Biochemist: The target is a plasmid pRiA4b ORF-3 family protein from Flammeovirgaceae.

Target sequence: MSGKVYQFKMNLVEAKPPIWRRFQVYADITFEELHYIIQTVMEWGDNHLWAFTIPGVKGVITPDLEEAESDDKDPQETVLSDLVKEEKATIMYEYDFGDSWLHELKLEKILEPEDGKFYPNCEMGMGAGPLENVGGIWGYMRVLEALKNPKDDEHKEVKRWFKEMEMEDYDPSYFDASEVSAWLRELYED

Starting minibinder sequence: GVAELLRRLAEVLRRIRRRRFASPEEIREAKAIIRRLREAGVVVRYYYELIIDLLEEAERSGGRVTRRDAHRFRVYFRQMLRRIRRRQ

The predicted pose of the binder on its target:
Amino acid sequence: MSGKVYQFKMNLVEAKPPIWRRFQVYADITFEELHYIIQTVMEWGDNHLWAFTIPGVKGVITPDLEEAESDDKDPQETVLSDLVKEEKATIMYEYDFGDSWLHELKLEKILEPEDGKFYPNCEMGMGAGPLENVGGIWGYMRVLEALKNPKDDEHKEVKRWFKEMEMEDYDPSYFDASEVSAWLRELYED
Amino acid sequence: GVAELLRRLAEVLRRIRRRRFASPEEIREAKAIIRRLREAGVVVRYYYELIIDLLEEAERSGGRVTRRDAHRFRVYFRQMLRRIRRRQ
């Protein structure tokens, strides 16, 4: 798998309307690198613990090694292609064990890298990455419903918060793959 | 002008991220730029408060910036900048 490219489609579980990303990474990256790629395409700040789980693989891949079981794996030492080898394979990624932002990654394609193309990159996606710390996907969807419905009991309070945070122009449908790909490039320049 | 202040802030934050260290002078400069942008009405409170929190945490840590903090600086500044530009 060395030198191959993995194309993933990642869905945020339970999101309605759908929130998803299609992105490409080298197959020989670590799970820590994959974590930072996911954080970047979701526009999140890496504020919480996280874990990967893979059907058929014992243990979890998590930086929380103090609470680790014997089969758990260090993301800094675990290579993606050592555990994920075939198209249609799935990976689950949970970010924030309290809010449980659950993502399903499906390996769509194993490709040769294209000359002149930077990896990682984001090919396509839908929906803004949710605001963090709003009670997971259900809390986020409730906030959006309250914001858009003037008759909702929480409408005025939610709208005031967006005004006070200077976020009145927040657009839950906004996603720009070229912006995100530029951010992925910057991640590897640091 | 505003565009120059944003360019200077981007440059300061980029140096902090790349070195994984924020000097007292860089912390003061970044905060001063944010203050001037705020006085000009050109900021997004949600994000600039997060950036200030990161600068203050770096200060308390003797200037050290972790890989996670470097990521946060990038995310929060990019989000703020995107929203500022769209209001233009």
């Amino acid at each position: 798998m060395s030198g191959k490219v993995y194309q993933f489609k990642m869905n945020l579980v339970e999101a309605k309307p759908p929130i998803w990303r299609r992105f490409q990474v080298y197959a020989d990256i670590t799970f820590e690198e994959l974590h930072y790629i996911i954080q970047t395409v979701m526009e999140w700040g890496d504020n919480h613990l996280w874990a990967f789980t893979i059907p058929g693989v014992k243990g979890v891949i998590t930086p929380d090694l103090e609470e680790a079981e014997s089969d758990d794996k260090d993301p800094q030492e675990t290579v993606l292609s050592d555990l994920v080898k075939e198209e249609k394979a799935t990976i689950m990624y949970e970010y924030d064990f309290g809010d449980s932002w659950l993502h399903e990654l499906k390996l769509e394609k194993i490709l040769e890298p294209e000359d002149g193309k930077f990896y990682p990159n984001c090919e396509m996606g839908m929906g803004a990455g949710p605001l963090e710390n709003v009670g997971g996907i259900w809390g986020y969807m409730r906030v959006l419903e309250a914001l858009k419905n003037p008759k909702d009991d929480e409408h005025k309070e939610v709208k005031r918060w967006f005004k006070e945070m200077e976020m009145e122009d927040y657009d839950p449908s906004y996603f720009d793959a070229s912006e995100v790909s530029a951010w992925l490039r910057e991640l590897y320049e640091d | 002008g505003v565009a120059e202040l944003l360019r200077r802030l981007a440059e300061v934050l980029r140096r902090i991220r790349r070195r994984r260290f924020a000097s007292p002078e860089e912390i003061r400069e970044a905060k001063a730029i944010i203050r001037r942008l705020r006085e000009a009405g050109v900021v997004v409170r949600y994000y600039y408060e997060l950036i200030i929190d990161l600068l203050e945490e770096a200060e308390r840590s003797g200037g050290r910036v972790t890989r996670r903090d470097a990521h946060r600086f990038r995310v929060y500044f990019r989000q703020m900048l995107r929203r500022i530009r769209r209001r233009q």

Structural biologist: The structures and the binding changes are all computed predictions, with nothing measured.

Biochemist: Does R78G in the binder make its association with the target less stable?

Structural biologist: No, the predicted association becomes more stable, and R78G enters the baseline. R78, on binder helix 4, rests against target W183, which glycine only grazes. Binder V75 gains contact with target E43, and binder R45 a hydrogen bond to the backbone of target E164. Removing the long side chain may let the helix settle more comfortably.

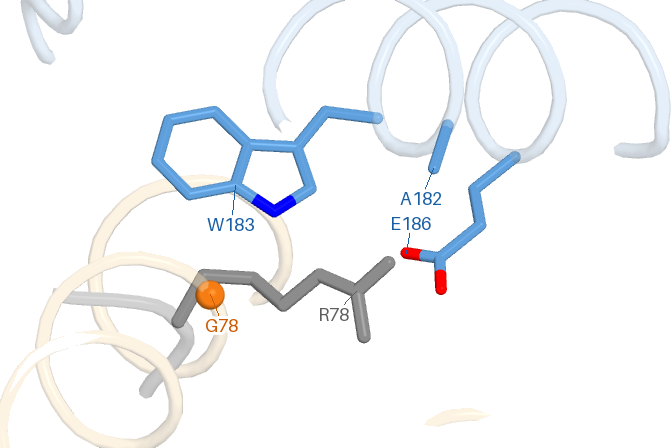
R78G beside target A182, W183 and E186, with the old side chain gray, the new residue orange and the target's residues blue. Only one of the repeated predictions is pictured each time, with dashes for its possible hydrogen bonds; only those that persist from model to model count as bonds in the text.

Biochemist: Is G78Y likely to gain or lose affinity?

Structural biologist: It is predicted to lose affinity, so glycine stays. Tyrosine lies against target W183 and E186 and hydrogen-bonds to E186, but binder R74 loses its salt bridge to target D190. Bulk here probably disturbs the surrounding fit by more than its own contacts repay.

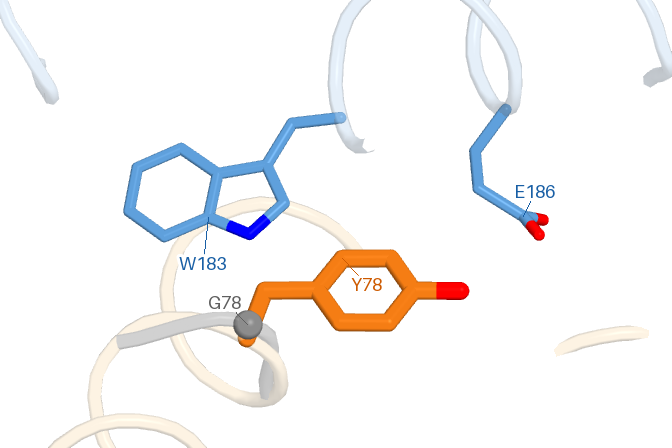
G78Y with target W183 and E186.

Biochemist: True or false: R83L binds less tightly than the baseline.

Structural biologist: True, it is predicted to bind less tightly, and it is dropped. On helix 4, R83 only brushes target M167 and Y170, and leucine likewise skims target M167 and D169. Binder R38 gains a salt bridge to target E166, while binder V44 comes off target M167. Leucine may give up a positive charge near an acidic loop without burying enough surface in return.

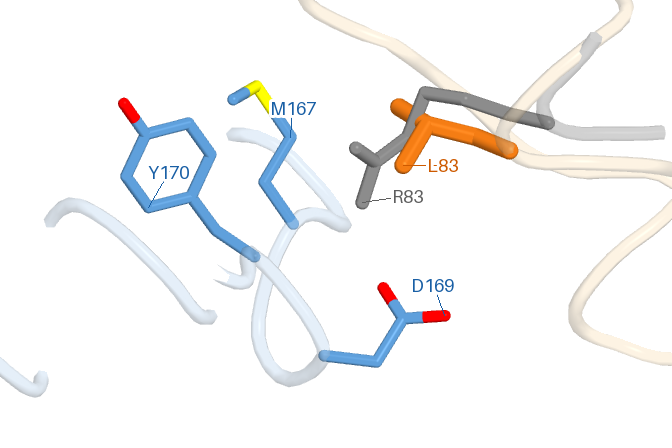
R83L near target M167, D169 and Y170.

Biochemist: Can I order R17K without worrying about losing binding?

Structural biologist: No, predicted binding drops sharply, so the baseline keeps R17. This helix 1 arginine forms a salt bridge with target D190, and the lysine variant cannot be placed reliably on the target. Since the charge is unchanged, arginine's reach or its broader hydrogen-bonding group may be what matters.

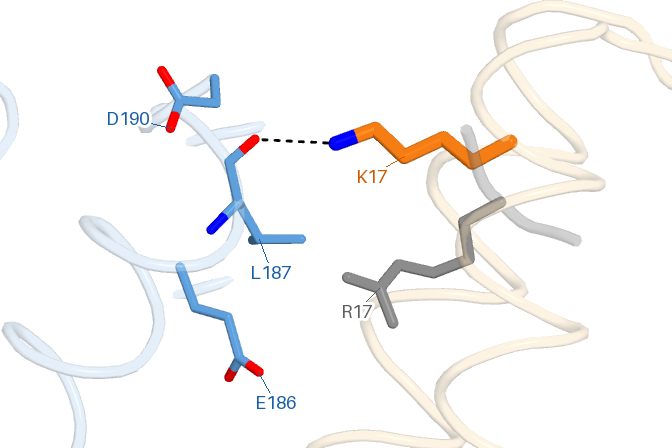
R17K with target E186, L187 and D190.

Biochemist: Quick question: does Q79I make it bind better?

Structural biologist: No, it is predicted to bind far worse, and Q79 stays. That helix 4 glutamine sits against target E43 and hydrogen-bonds to it. The variant has no dependable binding arrangement, so I can only infer that a branched, nonpolar side chain is a poor partner for the carboxylate.

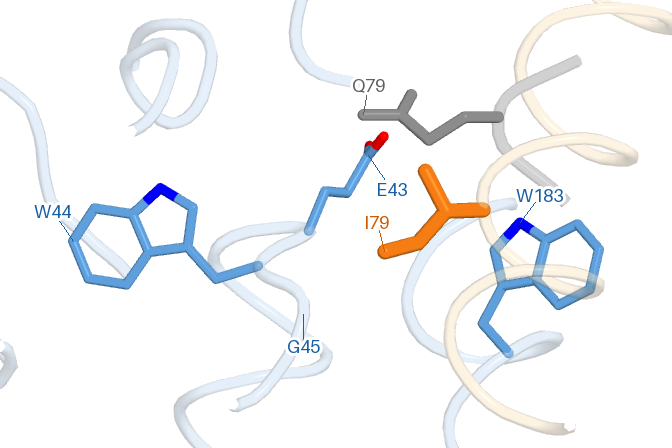
Q79I among target E43, W44, G45 and W183.

Biochemist: Does R72W make the association less stable?

Structural biologist: Yes, the modelled association becomes much less stable, and the baseline stands. From helix 4, R72 hydrogen-bonds to target N47 and to the backbone of target G45 and D46. No convincing complex emerges with tryptophan, whose rigid ring probably cannot reproduce arginine's spread of hydrogen bonds along this loop.

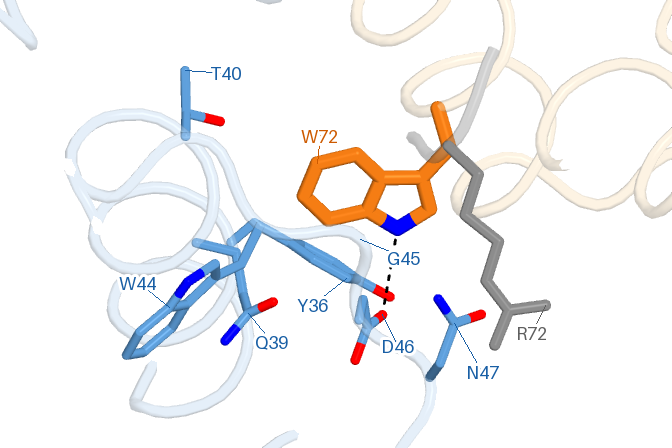
R72W beside target W44, G45, D46 and N47, with Y36, Q39 and T40 also drawn.

Biochemist: Assess whether V44P+Y46R is likely to gain or lose affinity.

Structural biologist: It is predicted to gain affinity, and both mutations join the baseline. In the binder's loop, V44 touches target M167, whereas proline meets target E166. On helix 3, R46 keeps the tyrosine's backbone hydrogen bond to target M165 and its packing with M165 and M167, but lets go of target W161.

Binder R38 and R45 gain salt bridges to target E166, while binder R45, R72 and Q79 lose some packing. Better charge pairing with this acidic loop may explain the gain, though neither mutation can be credited alone.

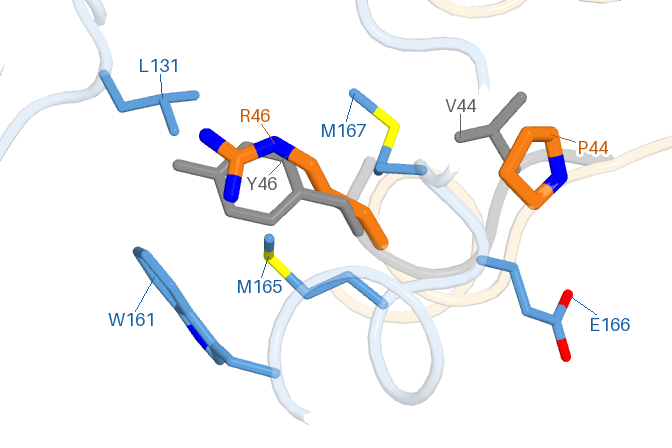
V44P+Y46R with target L131, W161, M165, E166 and M167.

Biochemist: True or false: Y47W binds less tightly than the baseline.

Structural biologist: False; computed binding is roughly equal, and Y47 is retained. This helix 3 tyrosine leans on target M167, while tryptophan finds no lasting partner. Binder R83 shifts from target M167 to D169, and binder R45 and R87 lose polar links to target E166. The contacts don't explain why those losses cost so little.

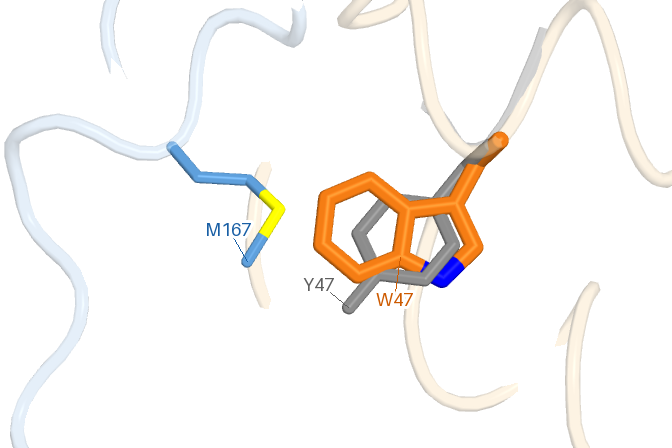
Y47W next to target M167.

Biochemist: Can I order R74K without risking binding?

Structural biologist: No, binding is expected to fall steeply, so the baseline is unchanged. R74, on helix 4, now lies against target E186 and L187. With lysine the binder's position becomes uncertain, leaving no contacts to explain the drop. Keeping the positive charge is apparently not enough.

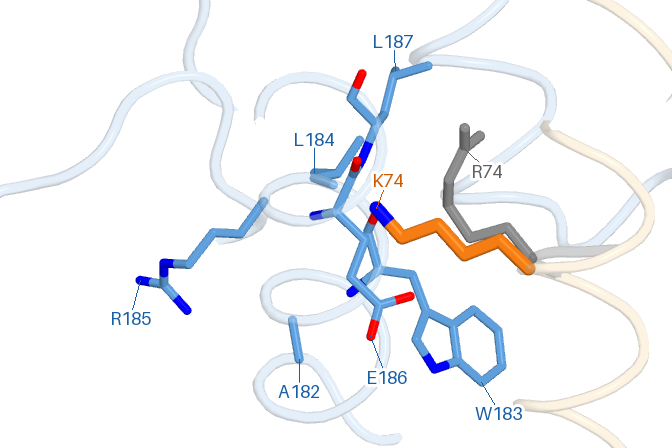
R74K laid onto the earlier design's pose, with target residues A182 through L187.

Biochemist: Quickly, does R45Y improve binding?

Structural biologist: No, predicted binding stays about the same, and R45 remains. Tyrosine at this helix 3 position loses the salt bridge to target E166 and the hydrogen bond to the backbone of target E164. It still lies against E166 and bonds to it through its own backbone, which suggests that the main chain matters more here than the charged tip.

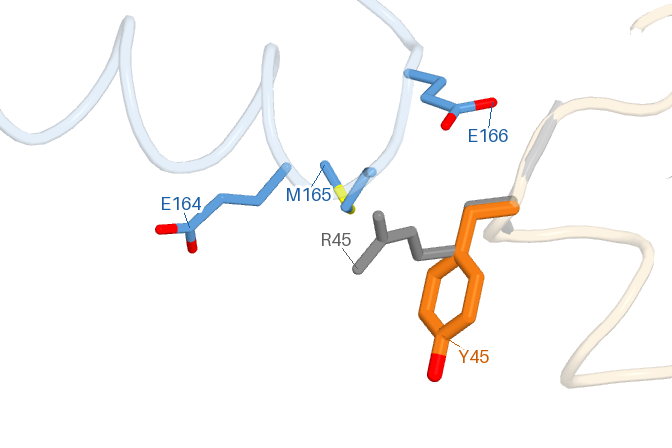
R45Y alongside target E164, M165 and E166.

Biochemist: Does R67Q+Q79V+R87Y make the association less stable?

Structural biologist: Yes, far less stable in the prediction, and none is kept. All sit on helix 4. In the baseline, R67 forms a salt bridge with target E32 and rests on target Y36, and Q79 hydrogen-bonds to target E43. Binder R87 pairs with target D169 and bonds to the backbone of target E166. The variant has no trustworthy placement. Valine at 79 echoes the isoleucine trial, but the blame cannot be divided.

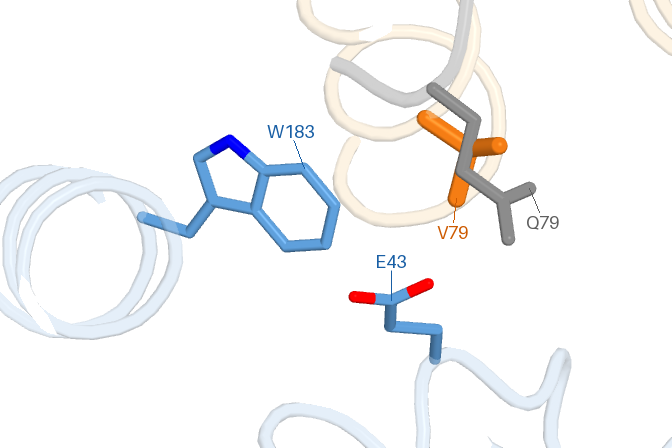
Q79V, one of this trial's mutations, with target E43 and W183.

Biochemist: Would you expect E49M to gain or lose affinity?

Structural biologist: It is expected to gain affinity, and M49 goes into the baseline. E49, on helix 3, has no steady partner, whereas methionine nestles against target M165. Binder R45 also gains contact with M165 but loses its salt bridge to target E166, and binder H71 and R83 reach target T40 and Y170, respectively. A flexible nonpolar side chain plausibly suits the target's methionine, and removing a negative charge near an acidic surface may help too.

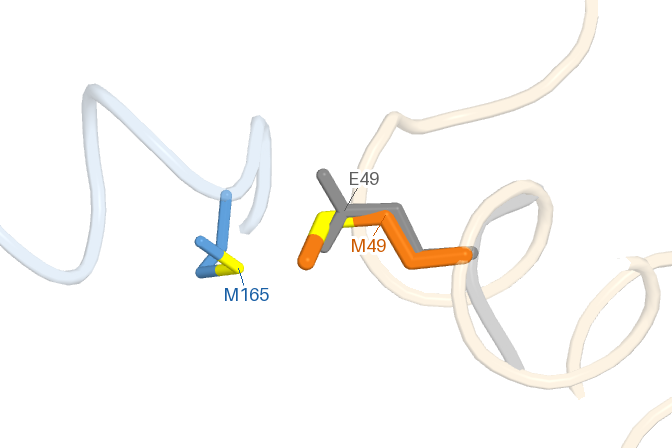
E49M beside target M165.

Biochemist: True or false: R17H+R67M binds less tightly than the baseline.

Structural biologist: True, modelled binding is weaker, so both arginines stay. At binder position 17, what is now a salt bridge to target E186 becomes a hydrogen bond to its backbone, with binder R14 taking up the bridge. Binder M67 keeps contact with target Y36 but cannot pair with target E32. Binder R46 and M49 also leave target M165, and binder R83 leaves target Y170. Lost positive charge is a plausible cause, though neither mutation is isolated.

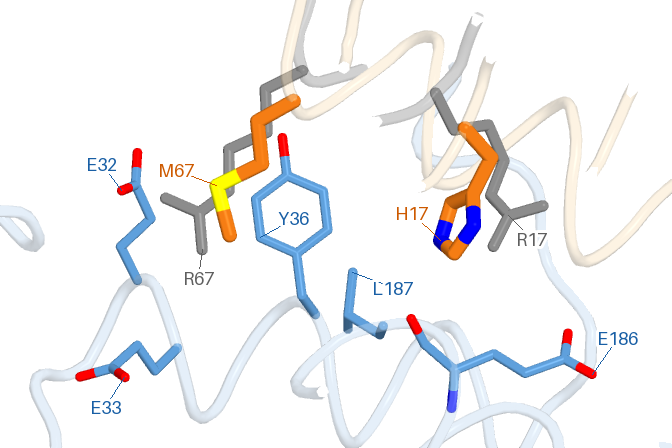
R17H+R67M with target E32, E33, Y36, E186 and L187.

Biochemist: Can I order R64P+R74Q+R83Y without worrying about binding?

Structural biologist: Yes, binding is predicted to improve, and all three pass into the baseline. Binder loop position 64 makes no steady contact before or after. Binder Q74 keeps the arginine's packing against target W183, E186 and L187, without its hydrogen bonds to target T40 and the W183 backbone. Binder Y83 lies against target M167 and D169, giving up a salt bridge to D169 and contact with Y170.

Elsewhere, binder R14 pairs with target E186 and binder R45 gains a backbone hydrogen bond to target M165, while binder Y76 loses its bond to target N47. No mutation earns the credit alone, but in this setting neither 74 nor 83 seems to need a charge.

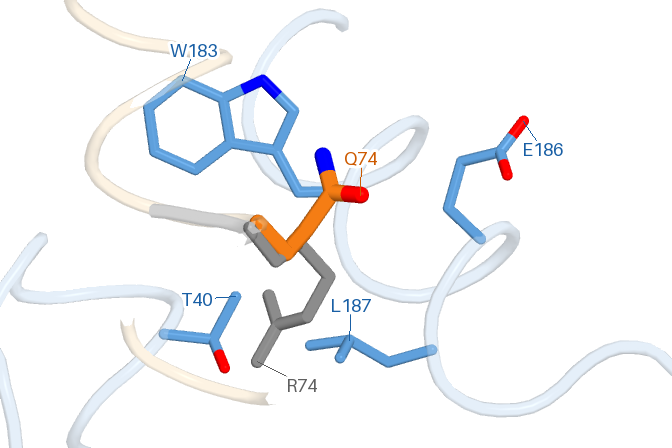
R74Q, one of this trial's mutations, with target T40, W183, E186 and L187.

Biochemist: Quick question: does R18W make it bind better?

Structural biologist: No, computed binding is worse, and R18 stays. This helix 1 arginine hydrogen-bonds to the backbone of target E189, while tryptophan rests against target D190 instead. The target's acidic tail probably prefers a charged hydrogen-bond donor to a large aromatic ring.

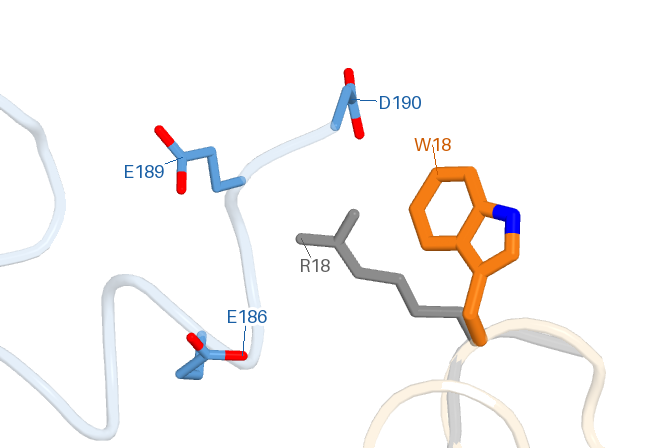
R18W near target E186, E189 and D190.

Biochemist: Does R68Y+Y83E+R87E destabilize the association?

Structural biologist: Yes, the predicted association is much less stable, and the baseline holds. On helix 4, R68 grips target D46 through a salt bridge and a hydrogen bond to its backbone. Binder Y83 and R87 engage the target loop carrying E166, M167 and D169. The variant yields no credible complex. Glutamates facing that loop would probably be repelled, and tyrosine cannot replace the D46 salt bridge, but these effects aren't separated.

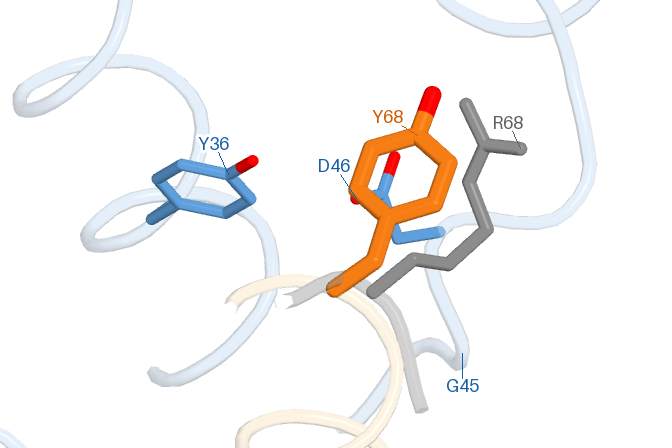
R68Y, one of this trial's mutations, with target Y36, G45 and D46.

Biochemist: Is R45K likely to gain or lose affinity?

Structural biologist: Likely neither; predicted affinity holds, and the baseline keeps R45. Lysine preserves the packing against target M165 and E166 and the hydrogen bonds from the binder's backbone to both. As with tyrosine, the side chain's identity seems secondary.

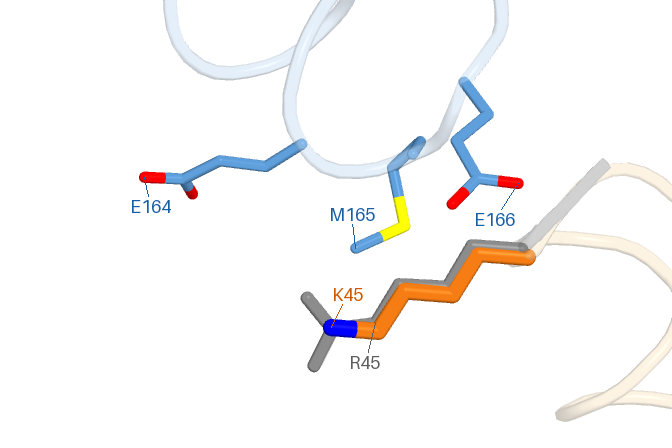
R45K alongside target E164, M165 and E166.

Biochemist: True or false: R82F binds less tightly than the baseline.

Structural biologist: True, it is predicted to bind far less tightly, so R82 stays. From helix 4, this arginine forms salt bridges with target E43 and E179 and lies against target Y174. The phenylalanine variant has no well-defined position on the target. Its ring might suit Y174, but would presumably leave both acids unpaired.

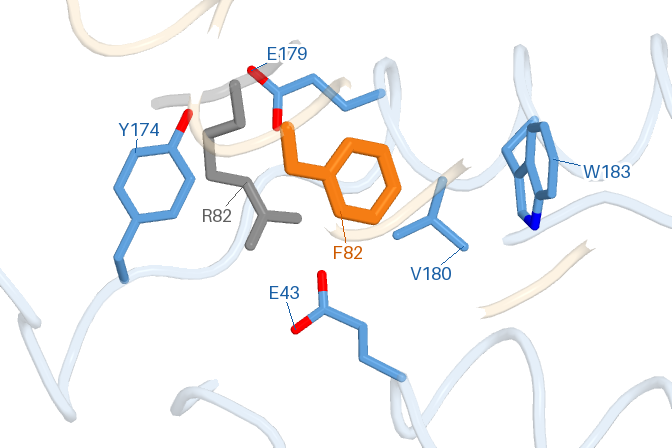
R82F among target E43, Y174, E179, V180 and W183.

Biochemist: Which design is best overall?

Structural biologist: The one carrying V44P+Y46R+E49M+R64P+R74Q+R78G+R83Y. It is predicted to bind far better than the start, with a confidently modelled interface.

Final sequence: GVAELLRRLAEVLRRIRRRRFASPEEIREAKAIIRRLREAGVVPRRYYMLIIDLLEEAERSGGPVTRRDAHRFQVYFGQMLRYIRRRQ

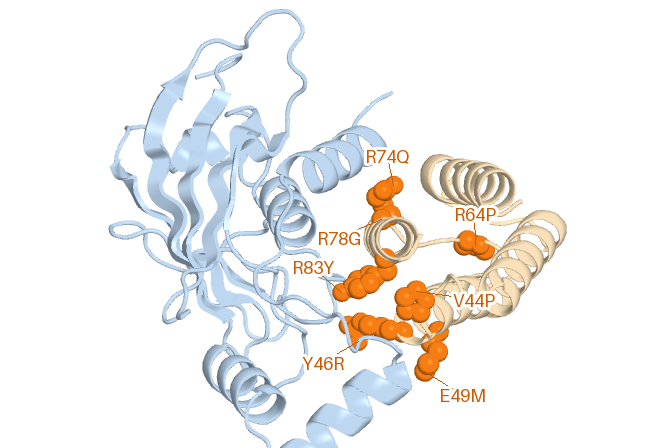
The whole final complex, with the target pale blue, the binder pale orange and the side chains that differ from the start as orange spheres.

Biochemist: What does this target want from a binder?

Structural biologist: The predictions favor arginines and hydrogen-bond donors facing its acidic surface. Binder helix 4 carries most of the interface: R72 on the target's G45 to N47 loop, Q79 on target E43, and R82 between target E43 and E179. Binder R67, R68 and R87 also pair with acids, though they are only mutated in combinations. On helix 1, R17 and R18 hold the target's acidic end.

They also favor glycine at binder position 78, methionine at 49 against target M165, and backbone hydrogen bonds from 45 and 46 to that same residue. Binder P44, R46, P64, Q74 and Y83 are supported only within their groups, while 45 and 47 tolerate the replacements tried. The predictions argue against bulk at 78, nonpolar or aromatic replacements at 18, 72, 79 and 82, leucine at 83, lysine at 17 or 74, and probably acids facing target E166 and D169.